# Editing a minibinder against adenosylcobinamide kinase

The target is adenosylcobinamide kinase/adenosylcobinamide-phosphate guanylyltransferase from Bacillota.

Target sequence: MIMITGGSFQNKTAYAMKATGLTESDIIDGAVCTAKDALEAKGIRNYHTLVKRIFMSGEDPLAFTEKLCKASAEAIIMDETGSGIVPIDKNDRLIREAVGRCGCIIAQNCHTVVRVCCGIPTIIKGAEK

Starting binder sequence: NHHTKEEAAAREAFQLTLGNVRAQLAAYKRVLASDVSQENKDIAEKALLGFLTDVYDYFPKYRAQIAAIIREAKSLQ

Co-folded model of the target and the binder:
């Protein structure tokens, strides 16, 4: 499993497709997918948005993320926390923290972690295939 | 009062966000000064401008400051 993280607008999905050979149709959108679809998917983009949706539903996104790492995912694409807009709303700040913790779980379960900064990918764990 | 607390919260969020804005602008300037390809420089520019546009939209009271940063970023190449 590979994790692609970084700021918004960093072409992370395009990098993930090139690195894994996954197609656009193999990668579902965490902004709109169901939790069941995510557990069956080969690739998930906008995973930070899925974390937010799970949090807002009253369920535990950390427990879901642990289950996801044992499922079908080959690539997880998400925004990193701490480098972007700092929300005014306190609840949104709690969601940012949950996203960061889910990101740590994913990174621990990945062979490769790539961070995209200023459009430039850097391998921070493992080796590019 | 209620208005003062809301203004203070928005100001705090903007100041923290502005720190990230300045860090990303500085990182972009370093990319422009490096030996990376023009394609990579253009990718970095698009990433920065996308982020700055989101900041501009999120903080209506601070749009003048972000617009000045957008103009600076566009002038760098």
């Amino acid at each position: 499993m590979i994790m692609i993280t970084g700021g918004s607008f960093q072409n992370k999905t395009a990098y993930a497709m090139k690195a894994t050979g996954l197609t656009e149709s193999d990668i579902i959108d965490g902004a709109v997918c169901t939790a069941k679809d995510a557990l069956e998917a080969k690739g998930i983009r906008n995973y930070h948005t899925l974390v937010k949706r799970i949090f807002m539903s009253g369920e535990d996104p950390l427990a879901f993320t642990e289950k996801l790492c044992k499922a079908s995912a080959e690539a997880i694409i998400m925004d990193e926390t701490g480098s972007g807009i700092v929300p005014i709303d306190k609840n949104d700040r709690l969601i940012r923290e949950a996203v960061g913790r889910c990101g740590c779980i994913i990174a621990q379960n990945c062979h490769t972690v790539v961070r995209v900064c200023c459009g430039i990918p850097t391998i921070i764990k493992g080796a590019e295939k | 009062n209620h208005h003062t607390k809301e203004e203070a919260a928005a100001r705090e969020a903007f100041q923290l966000t502005l720190g990230n804005v300045r860090a990303q602008l500085a990182a972009y300037k370093r990319v422009l000064a490096s030996d990376v390809s023009q394609e990579n420089k253009d990718i970095a520019e698009k990433a920065l401008l996308g982020f700055l546009t989101d900041v501009y939209d999120y903080f209506p009271k601070y749009r003048a400051q972000i617009a000045a940063i957008i103009r600076e970023a566009k002038s760098l190449q």

All structures and binding outcomes here are computed predictions, not measurements.

## Candidate 1

I43→L, in binder helix 2, leaves predicted affinity about the same. Isoleucine only grazes target G119, and leucine makes no lasting contact, so the swap appears to have little at stake. The starting sequence remains the working design.

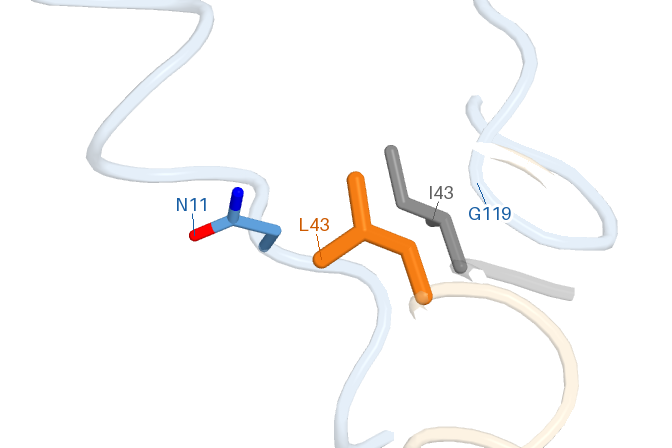
I43→L is shown near target N11 and G119, with the old side chain gray, the new one orange and target residues blue. Dashes in these pictures mark polar contacts in a single prediction; the discussion ignores those that don't recur across predictions.

## Candidate 2

For L16→E, in helix 1, the predicted effect is neutral. Glutamate keeps leucine's contact with target V86 and forms a salt bridge to target R93, but binder E12 loses its own bridge to that arginine. One ion pair seems simply to replace another, and L16 stays.

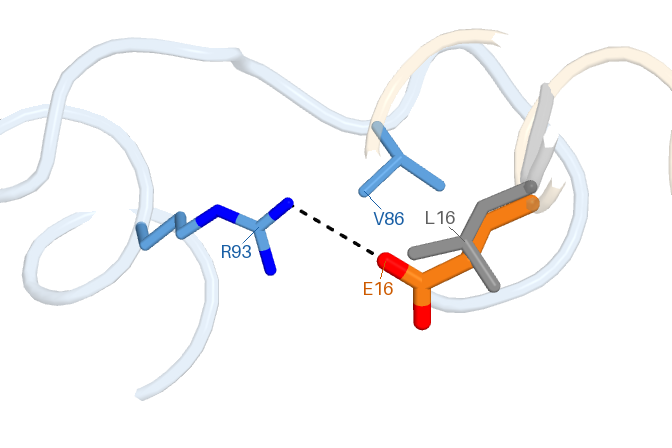
L16→E is shown with target V86 and R93.

## Candidate 3

D54→I/V55→M, in helix 2, is expected to hurt. Isoleucine keeps aspartate's contact with target F9 and also reaches target I85, which methionine touches as valine did. Binder F51 gains contact with I85 too. These added nonpolar contacts do not explain the decline, and neither edit is kept.

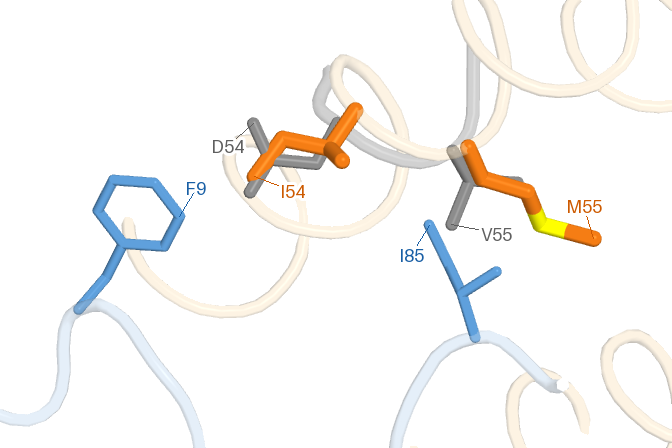
D54→I/V55→M is shown with target F9 and I85.

## Candidate 4

With I43→D/F59→L, predicted affinity decreases. Aspartate makes no persistent target contact. In the loop after helix 2, binder F59 rests against target I85 and I88, whereas the smaller leucine only brushes I88. Losing this hydrophobic cover is a plausible cost, though the E12 bridge to target R93 also disappears and the edits are not separated. Both are dropped.

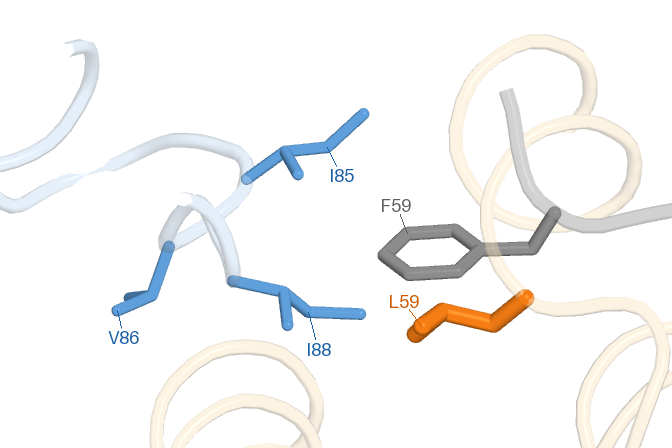
F59→L is shown with target I85, V86 and I88.

## Candidate 5

T17→M/A47→Y has a strongly negative predicted effect. In the working design, T17 of helix 1 touches target I85 and hydrogen-bonds to the backbone of target V86, while A47 of helix 2 meets target F9. Methionine lacks threonine's hydroxyl, and tyrosine needs much more room than alanine. Either could matter, but the candidate cannot be placed reliably on the target and is discarded.

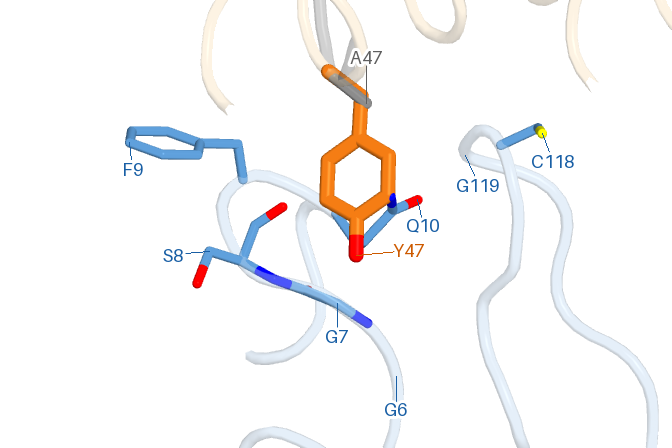
A47→Y is overlaid on the working design's pose, near target F9, Q10, C118 and G119.

## Candidate 6

Predicted affinity decreases sharply with A10→F/D54→F. The original A10, in helix 1, sits against target I88, and D54 lies beside target F9. Aromatic rings might suit such nonpolar partners chemically yet be too large for the space. The modelled arrangement is too uncertain to confirm this, and the working design stands.

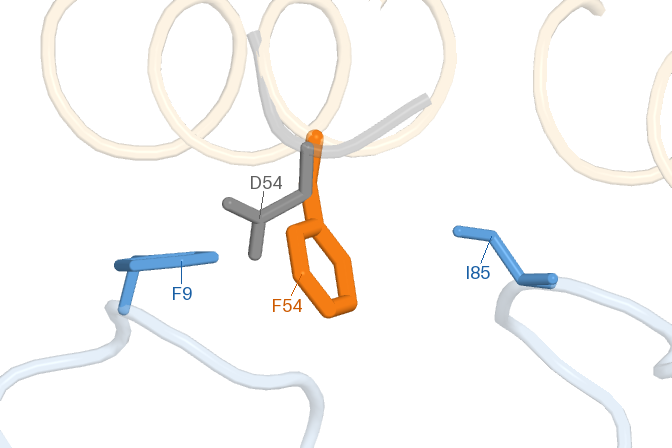
D54→F is shown with target F9 and I85.

## Candidate 7

A47→E/D54→E makes little difference to predicted affinity. E47 retains the contact with target F9 and adds hydrogen bonds to target Q10 and the backbone of target C118. E54, meanwhile, only skims F9 and target I85. Gains and losses may cancel, or the new bonds may just repay the cost of removing water from a carboxylate. Neither edit is adopted.

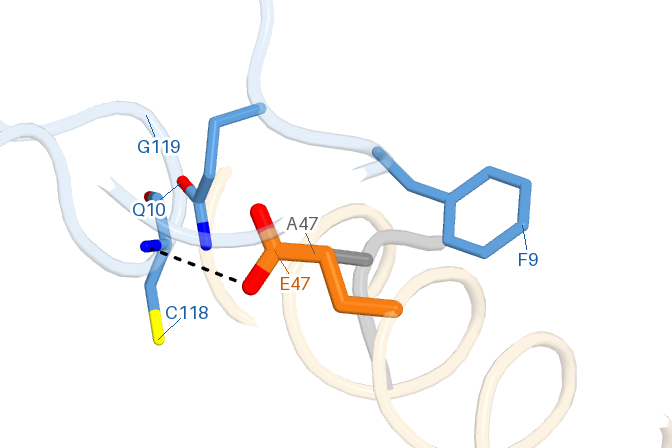
A47→E is shown with target F9, Q10, C118 and G119.

## Candidate 8

The predicted effect of G50→N, in helix 2, is negligible. Glycine scarcely reaches target F9, while asparagine settles against it. A polar amide may gain little from an aromatic neighbor, and the edit is not kept.

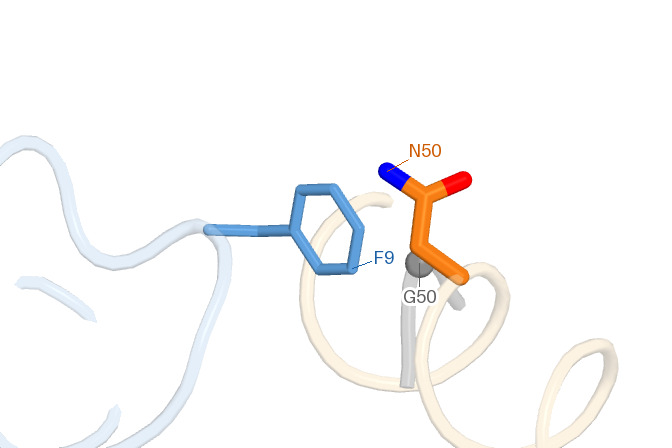
G50→N is shown with target F9.

## Candidate 9

A27→E/A44→G is expected to help greatly. In helix 1, A27 has only a glancing contact with target C118; glutamate extends to form a salt bridge with target R115 and lies along target C117. In helix 2, glycine gives up most of alanine's contact with C118. Binder V36 and N40 now meet target I120, and N40 hydrogen-bonds to the C118 backbone.

The bridge engages a previously unpaired target charge, and glycine may let helix 2 approach more closely, though their contributions cannot be separated. This candidate becomes the working design.

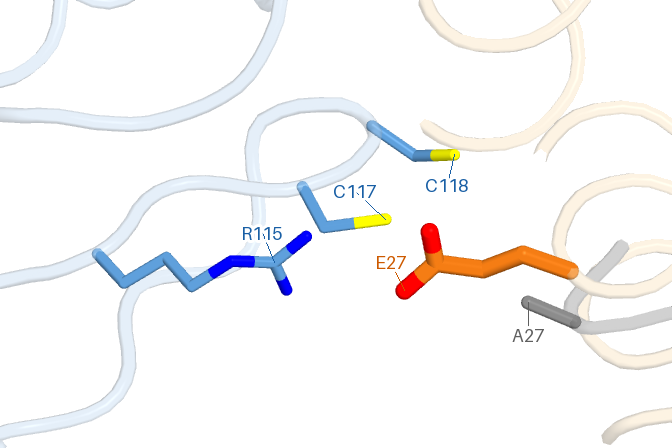
A27→E is shown with target R115, C117 and C118.

## Candidate 10

L16→E, now made in the new working design, leaves predicted affinity essentially level. Contact with target V86 persists, and E16 again takes over target R93 from binder E12. That arginine appears to gain nothing from a second acidic neighbor, so leucine remains.

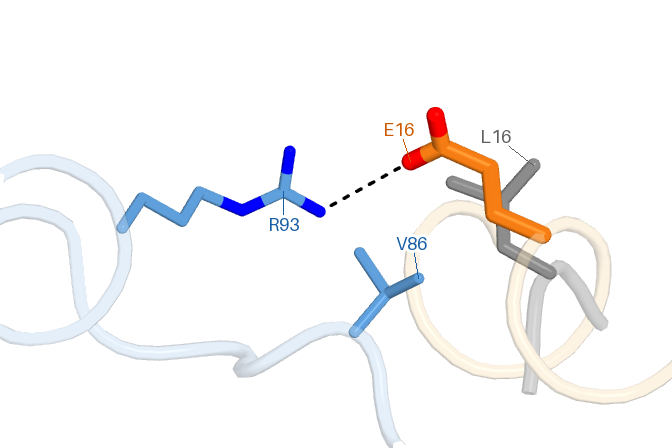
L16→E is shown with target V86 and R93.

## Candidate 11

For A13→N/Y58→H, the predicted effect is strongly negative. In helix 1, asparagine keeps alanine's contact with target I88, reaches target V86 and hydrogen-bonds to the backbone of target P87. At the end of helix 2, Y58 spans target I85, P87 and I88 and bonds to the I88 backbone, but histidine retains only I85.

Binder F59 also loses I88, and E12 loses target R93. The shorter ring may leave this hydrophobic loop poorly covered, although asparagine could share the blame. Both edits are rejected.

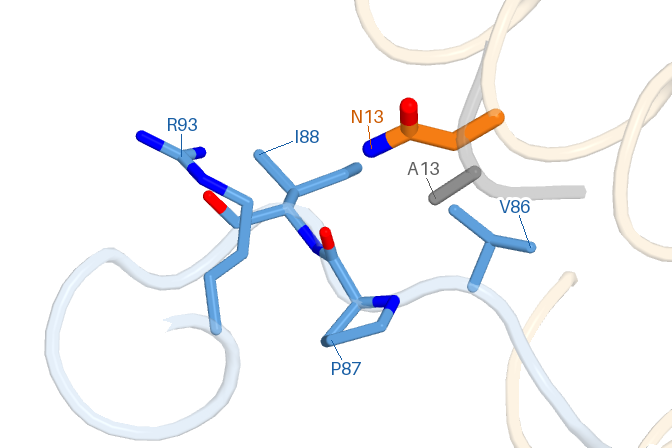
A13→N is shown with target V86, P87, I88 and R93.

## Candidate 12

Predicted affinity holds roughly steady with N20→H/A47→G. In helix 1, histidine preserves asparagine's contact with target S83 and its hydrogen bonds to the backbone of target G82 and G84, while fitting closer to G82. Glycine loosens the contact with target F9. Histidine seems able to fill asparagine's bonding role, but the pair is not carried forward.

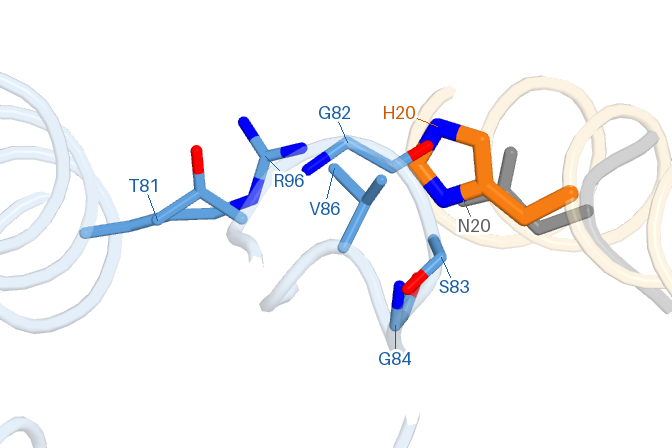
N20→H is shown with target G82, S83, G84 and R96.

## Candidate 13

A13→R is expected to hurt. Where alanine touches just target I88, arginine also reaches target V86 and P87 and bonds to the P87 backbone. However, it brings positive charge close to target R93, whose bridge to binder E12 is lost. Repulsion may contribute, but the bridge also vanishes in the candidate with neutral N13, suggesting that bulk matters too. Alanine stays.

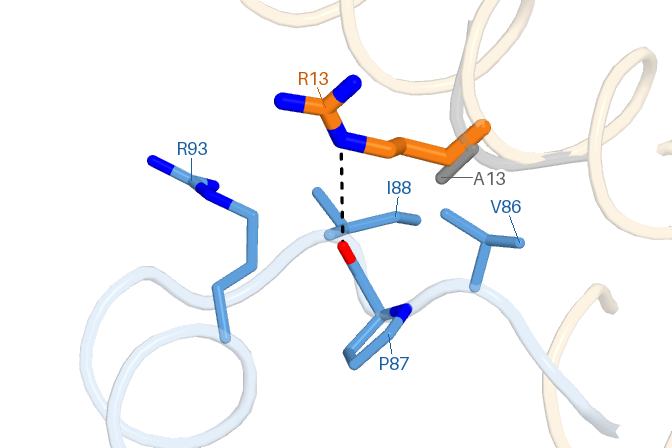
A13→R is shown with target V86, P87, I88 and R93.

## Candidate 14

With V36→F/A73→V, predicted affinity increases. Position 36, in the loop between helices 1 and 2, contacts target I120 before and after, but phenylalanine offers a broader nonpolar face. Position 73, in helix 3, has no stable target contact with either residue. Binder V31 gains contact with I120 and I43 with target Q10, while Q24 loses its bond to the backbone of target S83.

Better cover of I120 is the likelier explanation, though V73 could act indirectly. Both edits enter the working design.

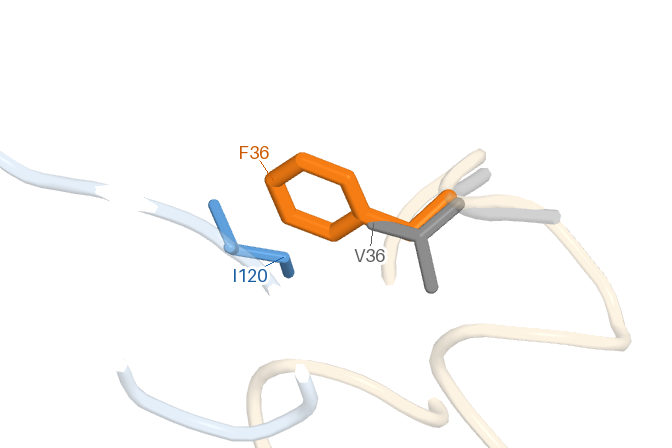
V36→F is shown with target I120.

## Candidate 15

A8→E/E27→A, both in helix 1, decreases predicted affinity steeply. Position 8 stays clear of the target. Alanine at 27 gives up the bridge to target R115 and the contact with target C117, and binder N40 loses its bond to the backbone of target C118. Since G44 is still present, this points toward E27 as an anchor, although the edit at 8 prevents a clean test. The working design is unchanged.

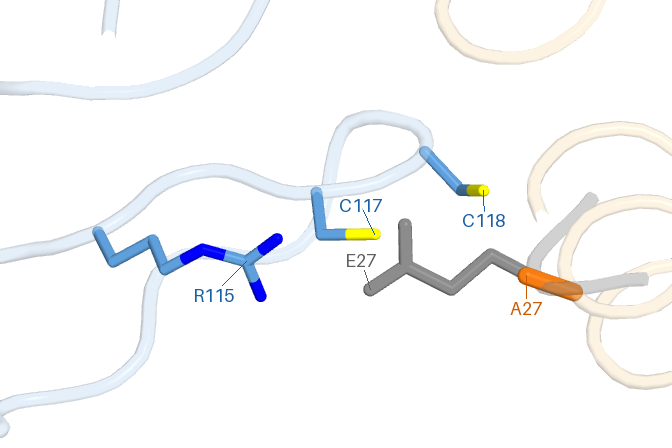
E27→A is shown with target R115, C117 and C118.

## Candidate 16

The predicted effect of G50→V is positive. Valine turns glycine's faint contact with target F9 into a firm one, while binder I43 loses touch with target G119. Asparagine also reached F9, in an earlier background and without benefit, so a nonpolar surface against the ring is probably what counts. V50 joins the working design.

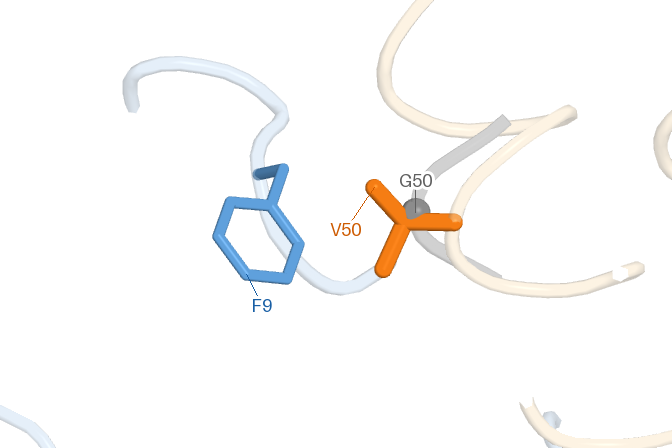
G50→V is shown with target F9.

## Candidate 17

Predicted affinity decreases with N20→H/F36→V. Histidine again maintains the backbone bonds to target G82 and G84. Valine still touches target I120, but binder V31 no longer does. Because H20 was tolerated in candidate 12, losing the aromatic ring is the more likely cause. N20 and F36 are retained.

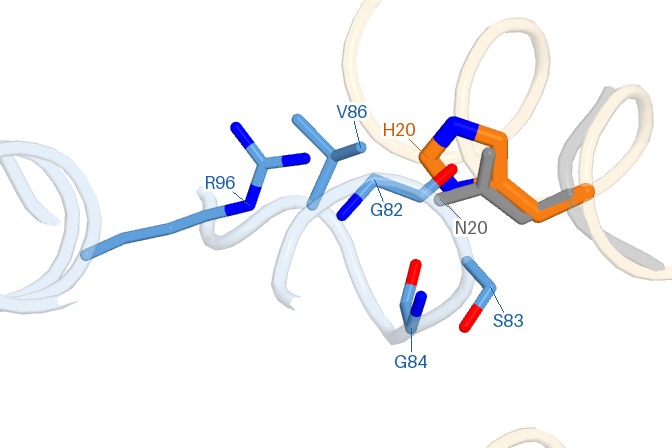
N20→H is shown with target G82, S83, G84 and R96.

## Candidate 18

E27→S/N40→R is expected to hurt severely. Short, uncharged serine loses the bridge to target R115 and only brushes target C117 and C118. In helix 2, arginine keeps asparagine's contact with target I120 but not its bond to the C118 backbone. Binder I43 also loses target Q10 and N11. As in candidate 15, the E27 and N40 links fail together, which may loosen this end of the interface. Neither edit is kept.

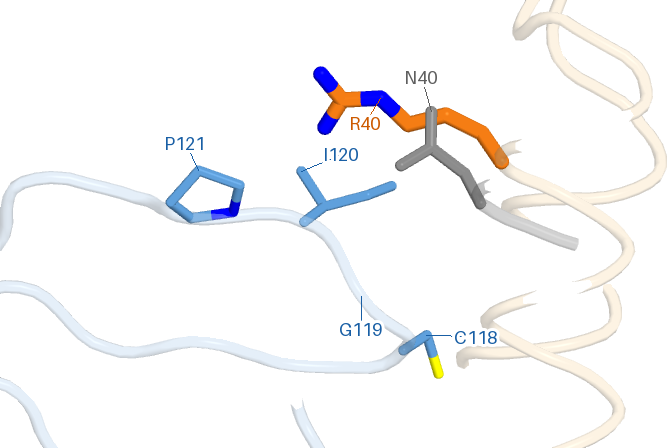
N40→R is shown with target C118, G119, I120 and P121.

## Candidate 19

V31→M/Y58→M brings a large decrease in predicted affinity. In the working design, V31 of helix 1 fits against target C118 and I120, while Y58 covers target I85, P87 and I88. Methionine is longer than valine and lacks tyrosine's ring and hydroxyl. No dependable binding geometry emerges, so the cause remains uncertain and both edits are dropped.

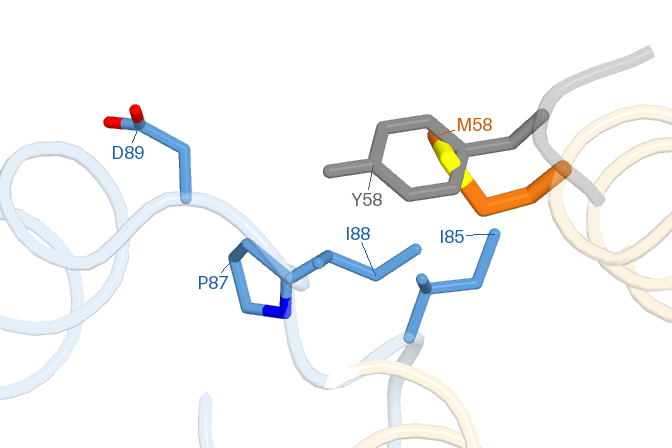
Y58→M is shown with target I85, P87, I88 and D89.

## The resulting design

Candidate 16 is the best overall, carrying A27→E/V36→F/A44→G/G50→V/A73→V. Its predicted affinity is far higher than that of the starting binder, and its interface is modelled with confidence.

Final binder sequence: NHHTKEEAAAREAFQLTLGNVRAQLAEYKRVLASDFSQENKDIGEKALLVFLTDVYDYFPKYRAQIAAIIREVKSLQ

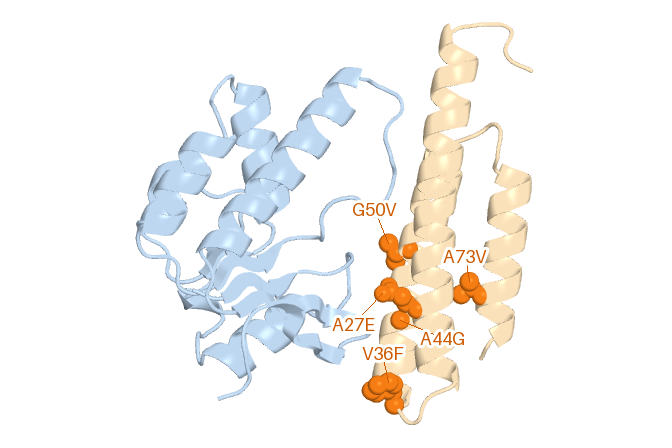
The final complex is shown with the target pale blue, the binder pale orange and side chains that differ from the start as orange spheres.

## What this target wants from a binder

Along the target loop from G82 to I88, the predictions favor aromatic residues at binder positions 58 and 59, small ones at 10 and 13, and nonpolar ones at 16, 51 and 55. T17, N20 and Y58 supply hydrogen bonds to the loop's backbone. One acidic partner, E12, appears sufficient for target R93.

Around target R115 to I120, they favor glutamate at binder position 27, together with G44, N40 for its backbone bond, and V31 and F36 as hydrophobic cover. Target F9 is best served by a compact nonpolar residue at 50, with A47 alongside. Several of these preferences rest on paired edits or modelled contacts alone.

The predictions argue against removing the charge at 27, replacing the rings at 36, 58 or 59, and placing bulky or positive residues at 13. Large rings at 10, 47 and 54 also appear only in candidates that fare poorly. Extra contacts are not enough in themselves: they seem to help when they match the target's chemistry and leave neighboring interactions intact.